Substitutions in a nanobody against a DUF6968 protein

The target is a DUF6968 domain-containing protein from Hyphomicrobiales: MDQPFVSRTFVVGEQEVVCQFQRPVPRDHDYRCDCQIAFPSRKRAFHGFGIDEVQALLHAMQNAHADILVSDEYQNQGLMWLDMRELGLPLAGGLSTEDFLKSLRNSR

The starting binder is a nanobody (VHH): DVQLVESGGGLVQPGGSLRLSCAASGFAFIVYEMGWFRQAPGKEREFIGAIYPGDQFTYYEVSEKGRFTISRDNSKNTLYLQMNSLRPEDTAVYYCAADFFVRDDDNGDYWGQGTLVTVSS

The site spans a target strand from R44 to G50, helical positions including Q55, H59, N63, A66 and several between F100 and S107, and nearby loops. At the start, the binder's CDR1 lies against target L95, S103 and S107, while CDR2 covers F49 to I51, Q55, H59 and A92. Numbering is sequential along each chain and follows no antibody scheme.

Every structure and outcome here is a computed prediction, not a laboratory measurement. Each variant is made from, and compared with, the best design so far, called the template.

What follows from P to M at position 53, where the CDR2 proline rests against target A92? The substitution is predicted to be tolerated, and the template stays. Methionine finds no lasting partner. Elsewhere, binder Y52 gains contact with target F49 while binder A28 loses target S103, so the changes may offset one another.

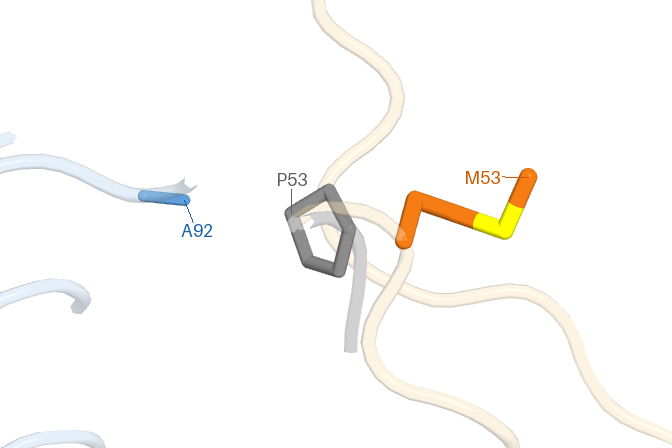
P to M at position 53 beside target A92, with the old side chain in gray, the new one in orange and the target in blue. In every panel, a dashed line is a polar contact in that particular model; the text follows the consensus of the predictions, so the two can differ.

How does the binder fare with P to D at position 53, Y to F at position 59 and F to Y at position 101? The old residues meet target A92, F49 and, faintly, F46, respectively. This variant ranks far worse and is dropped. It cannot be placed reliably on the target, so its contacts are unknown. A charge beside nonpolar A92 could be costly, but the substitutions cannot be judged separately.

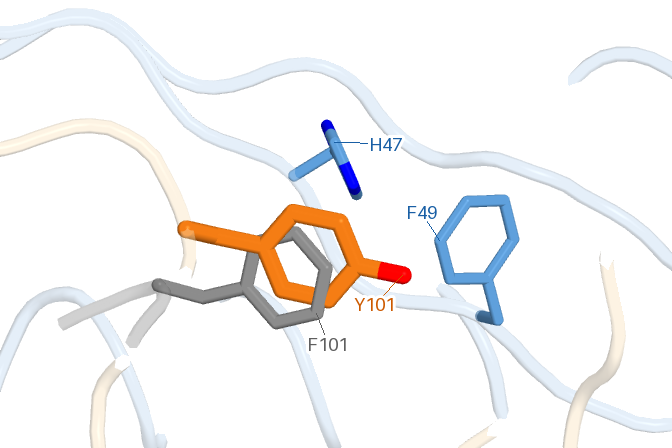
F to Y at position 101 near target H47 and F49, with the variant laid onto the template's pose.

What about D to H at position 55, Y to I at position 59 and D to W at position 105? Binder D55 hydrogen bonds to target Q55 and H59, binder Y59 lies against target F49, and binder D105 has no regular partner. The result is a large predicted loss, with no dependable binding geometry. Losing the aspartate's hydrogen bonds is one plausible cause.

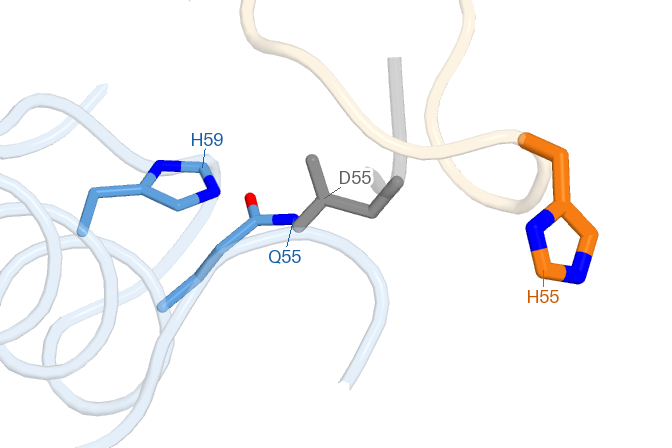
D to H at position 55 near target Q55 and H59, with the variant laid onto the template's pose.

Does N to R at position 107 matter, given that this CDR3 asparagine makes no sustained contact? The ranking is essentially unchanged, and the template keeps asparagine. Arginine also finds no partner, which suggests that its charge stays in solvent.

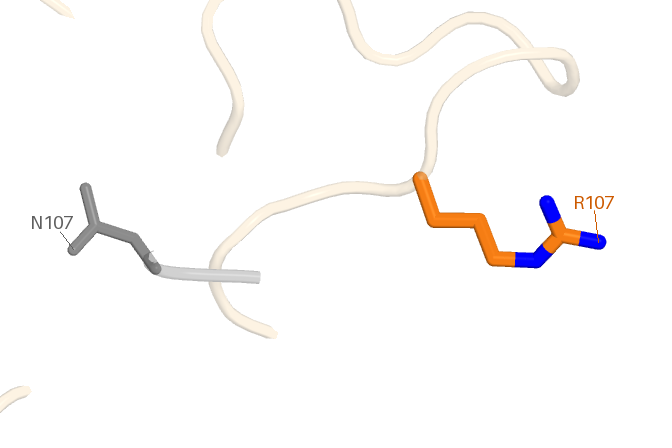
N to R at position 107, with the old binder laid onto the new pose and no target residue close enough to draw.

What happens with Y to T at position 32, where the CDR1 ring grazes target L104 and S107? The variant ranks level with the template and is not adopted. Threonine holds no contact, while the backbone of binder A28 gains a hydrogen bond to target S107. The ring's glancing contact probably contributes little.

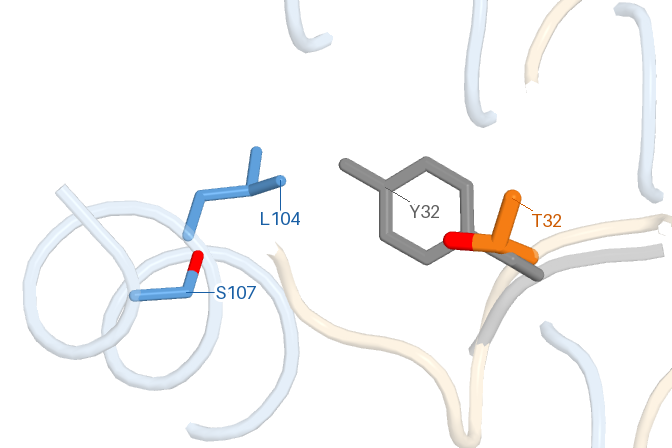
Y to T at position 32 beside target L104 and S107.

What is the effect of R to V at position 103, a CDR3 residue that just reaches target R44? Predicted affinity holds about steady, so the template stands. Valine lies against target A45, and their backbones form a hydrogen bond. These added contacts do not explain the flat result.

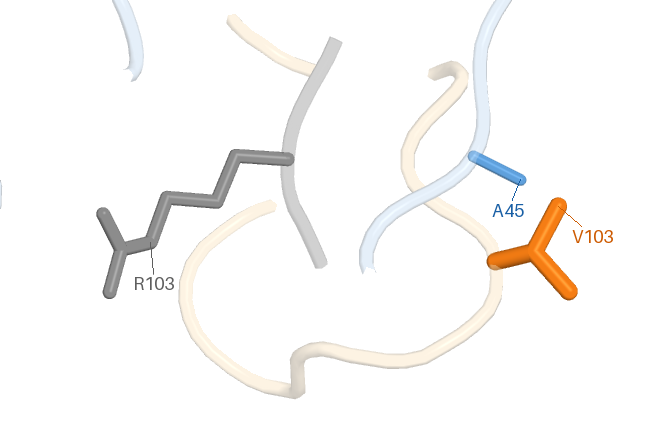
R to V at position 103 beside target A45, with the old binder laid onto the new pose.

How do G to I at position 26, D to E at position 55 and F to S at position 57 act together? Binder G26 skims target S107, D55 bonds to target Q55 and H59, and F57 covers target F49, G50, I51, Q55 and H59. The combination is predicted to be severely damaging, and no credible complex emerges. Serine probably cannot replace the ring's broad surface, and the longer glutamate may misplace its carboxylate.

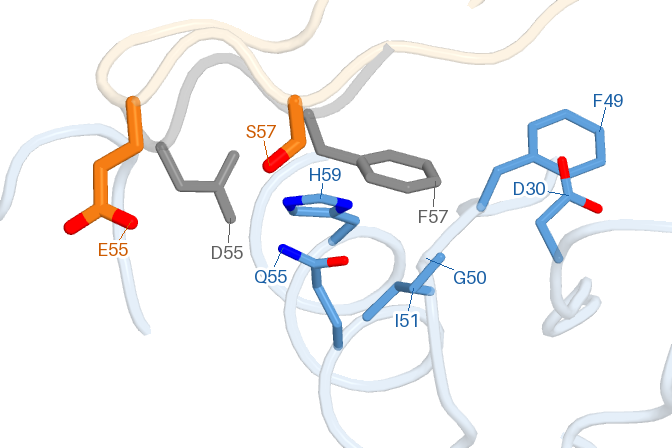
F to S at position 57 and D to E at position 55, laid onto the template's pose near target F49, I51, Q55 and H59.

What comes of A to R at position 28, F to L at position 57, Y to I at position 59 and D to Y at position 106? Binder A28 touches target S103, both CDR2 rings meet the patch around target F49, and binder D106 is unengaged. Predicted affinity decreases sharply, and the binder's placement is uncertain. Leucine and isoleucine remain hydrophobic, so flat aromatic shape may matter here, although the bulky arginine or new tyrosine could also be responsible.

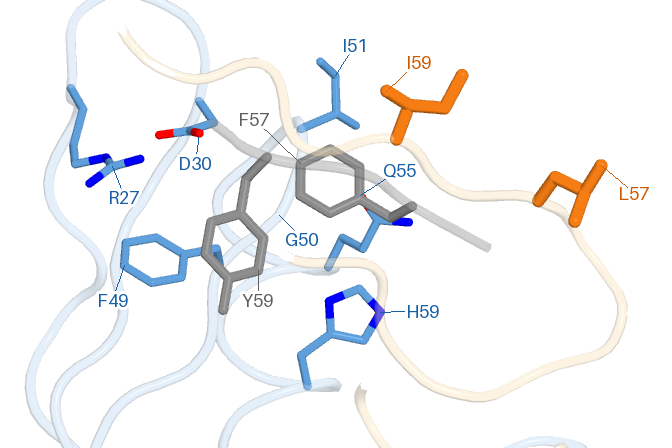
F to L at position 57 and Y to I at position 59, laid onto the template's pose near target R27, F49, I51 and H59.

Where does a variant rank with E to D at position 33, F to T at position 57, F to P at position 101 and D to E at position 106? Binder E33 and F101 brush target N63 and F46, respectively, F57 covers the target's F49 patch, and D106 lacks a partner. It ranks far below the template, with no trustworthy contacts to read. Removing the ring at 57 is again a suspect, but proline could also distort CDR3.

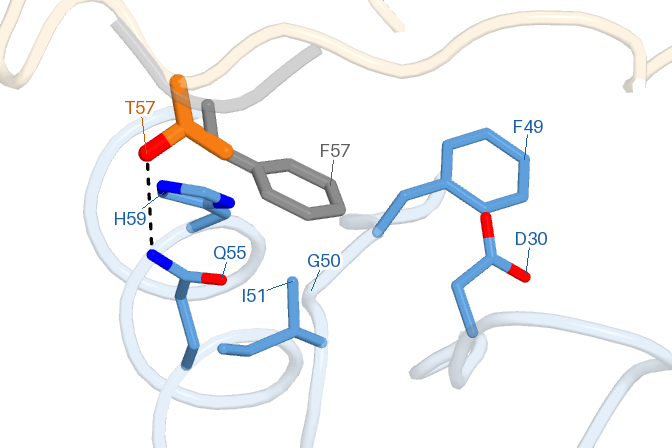
F to T at position 57 among target D30, F49, G50, I51, Q55 and H59.

What results from G to I at position 26, P to V at position 53, D to Y at position 55 and Y to I at position 59? In order, the old residues graze target S107, touch A92, bond to Q55 and H59, and lean on F49. A large predicted loss follows, leaving the starting design as the template. The modelled complex is unreliable, though a bulky tyrosine seems unlikely to reproduce the short aspartate's bonds.

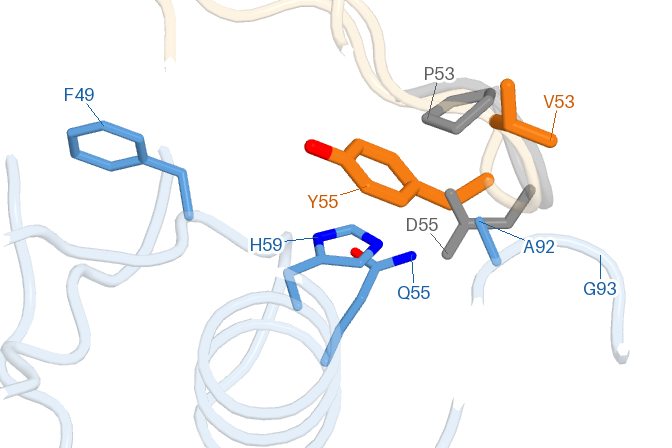
D to Y at position 55 and P to V at position 53, laid onto the template's pose near target Q55, H59 and A92.

What do V to L at position 31, F to L at position 100 and R to Y at position 103 bring? Binder V31 touches target L95, binder F100 has no stable contact, and binder R103 just reaches target R44. The variant ranks better and becomes the template. Its L31 now nestles against target F100, S103 and L104, its L100 meets target A66, and its Y103 brushes target H47. Fuller hydrophobic contact with the helices may explain the gain, but no substitution earns the credit alone.

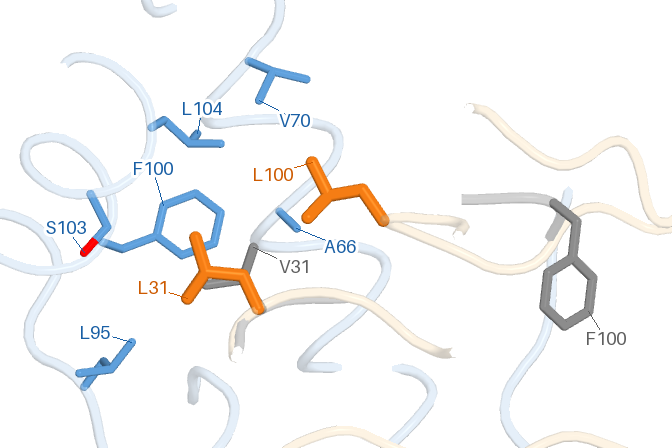
F to L at position 100 and V to L at position 31 near target A66, L95, F100 and L104, with the old binder laid onto the new pose.

How does F to Y at position 57 fare, where the ring covers target F49 to I51, Q55 and H59? Predicted affinity increases, and tyrosine is carried forward. It keeps those contacts and also reaches target D30, forming a hydrogen bond. The likely advantage is a hydroxyl that meets an acidic partner at the patch's edge without sacrificing the ring's fit.

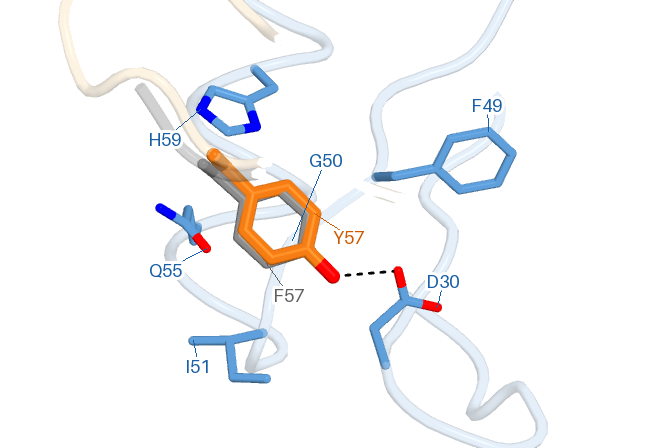
F to Y at position 57 among target D30, F49, G50, I51, Q55 and H59.

And Y to F at position 103, where the tyrosine lightly touches target H47? This substitution is predicted to be advantageous and enters the template. Phenylalanine has no persistent target contact, so the contacts leave the gain unexplained.

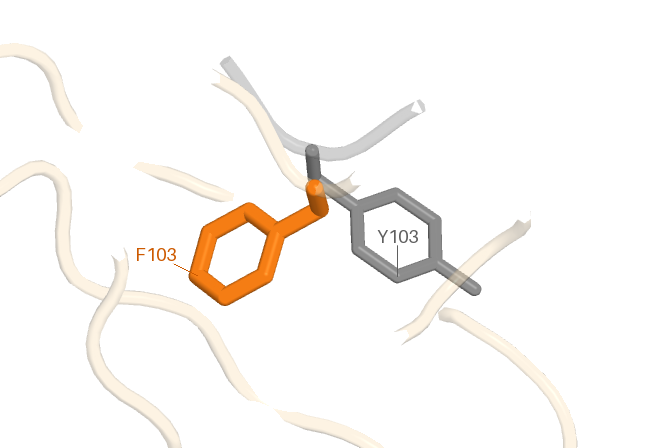
Y to F at position 103, with no target residue close enough to draw.

What happens when CDR3 takes D to G at position 99, L to F at position 100, F to G at position 101 and F to Y at position 103? In the current template, binder D99 and F103 are unengaged, and L100 now lies against target F100 and L104. Binder F101 covers target F46, A66, D67 and V70, with a backbone hydrogen bond to N63. The outcome is a predicted gain, and all four substitutions are kept.

Binder F100 now covers target N63, A66, D67 and V70, largely taking over from the ring at 101, where glycine makes only faint contact. Binder Y103 settles against target H47 and F49. Elsewhere, binder E33 bonds to target N63, the backbone of binder Y60 bonds to target R27, and binder Y52 gains packing with target F49. Binder Y57 and V102 lose packing with target D30 and H47, respectively. The glycines may let the loop seat its rings differently, but the gain belongs to the set.

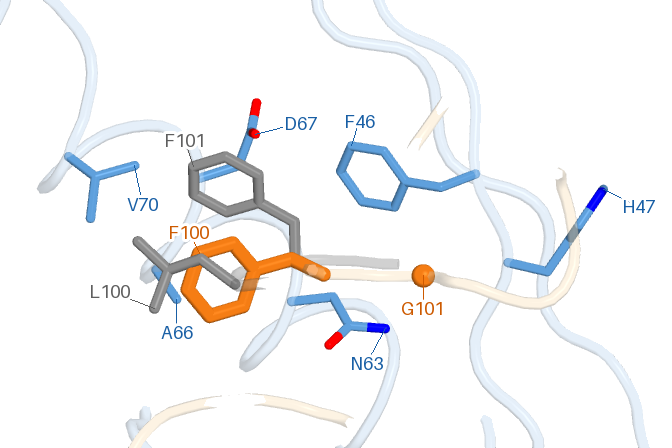
L to F at position 100 and F to G at position 101 near target F46, N63, A66, D67 and V70, with the old binder laid onto the new pose.

What does D to Q at position 55 do, where the aspartate hydrogen bonds to target Q55 and H59? The variant ranks worse, so aspartate stays. Glutamine holds neither bond and finds no other steady partner. This isolated change suggests that the site prefers a short, negatively charged acceptor, consistent with the losses in combinations carrying histidine, glutamate or tyrosine here.

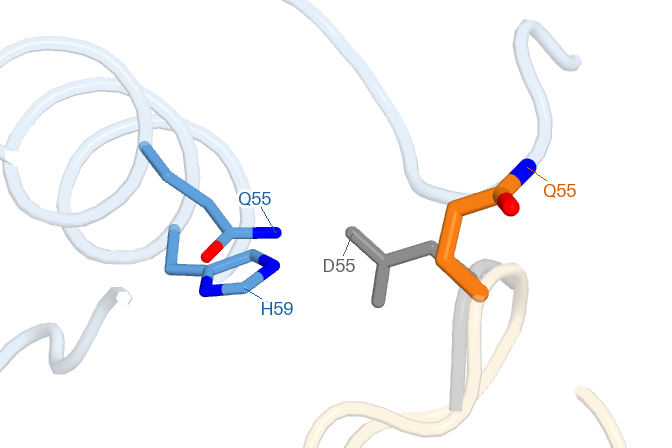
D to Q at position 55 beside target Q55 and H59.

Does I to S at position 30 matter, at a CDR1 residue with no lasting target contact? It is predicted to be tolerated, and the template is unchanged. Serine is equally unengaged, so this side chain probably contributes little to the interface.

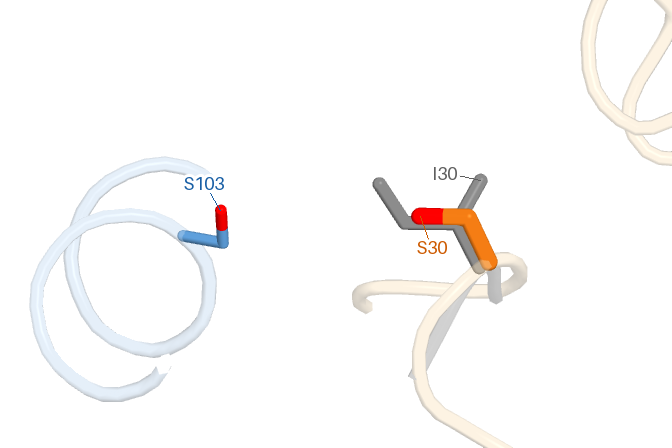
I to S at position 30 near target S103.

What follows from Y to G at position 52, where the CDR2 tyrosine bonds to the backbone of target F49 and lies against F49 and H59? The variant ranks about the same, and the template keeps tyrosine. Glycine makes no stable contact. The hydrogen bonds from binder E33 and Y60 also disappear, as does the contact of binder Y57 with target Q55. Binder E61 gains a salt bridge to target R27, which may compensate, though the contacts do not fully explain the result.

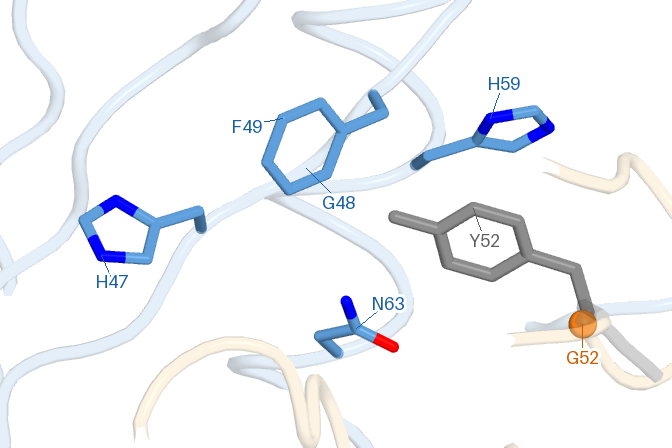
Y to G at position 52 among target H47, G48, F49, H59 and N63.

The best design overall is the template produced by the four CDR3 substitutions. It ranks far better than the start, has a confidently predicted interface, and differs from the start by L31, Y57, G99, G101 and Y103.

Its sequence is: DVQLVESGGGLVQPGGSLRLSCAASGFAFILYEMGWFRQAPGKEREFIGAIYPGDQYTYYEVSEKGRFTISRDNSKNTLYLQMNSLRPEDTAVYYCAAGFGVYDDDNGDYWGQGTLVTVSS

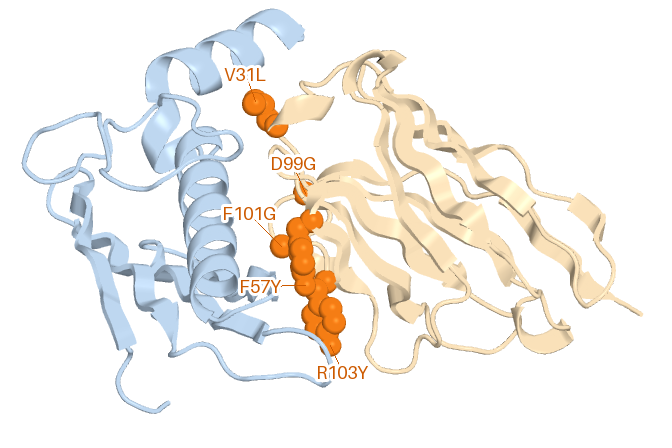
The whole final complex, with the target in pale blue, the binder in pale orange and the side chains that differ from the start as orange spheres.

The predictions most clearly favor two features of the binder's CDR2: aspartate at 55, bonding to target Q55 and H59, and tyrosine at 57, covering the target's F49 patch while reaching D30. With support only from combined substitutions, they also favor leucine at 31 against the target helix around L104, and phenylalanine at 100, flanked by glycines, against target N63 to V70. An aromatic residue suits binder position 103, although phenylalanine outranks tyrosine in the only direct comparison, made before the loop gains its glycines.

The predictions argue against replacing binder D55 and, less directly, against removing the ring at 57. Binder Y59 is prudent to keep, since every variant that alters it ranks far worse, though always with other substitutions present. Binder positions 30, 32, 52, 53 and 107 each tolerate the substitution tried there alone, making them the likelier places for variation.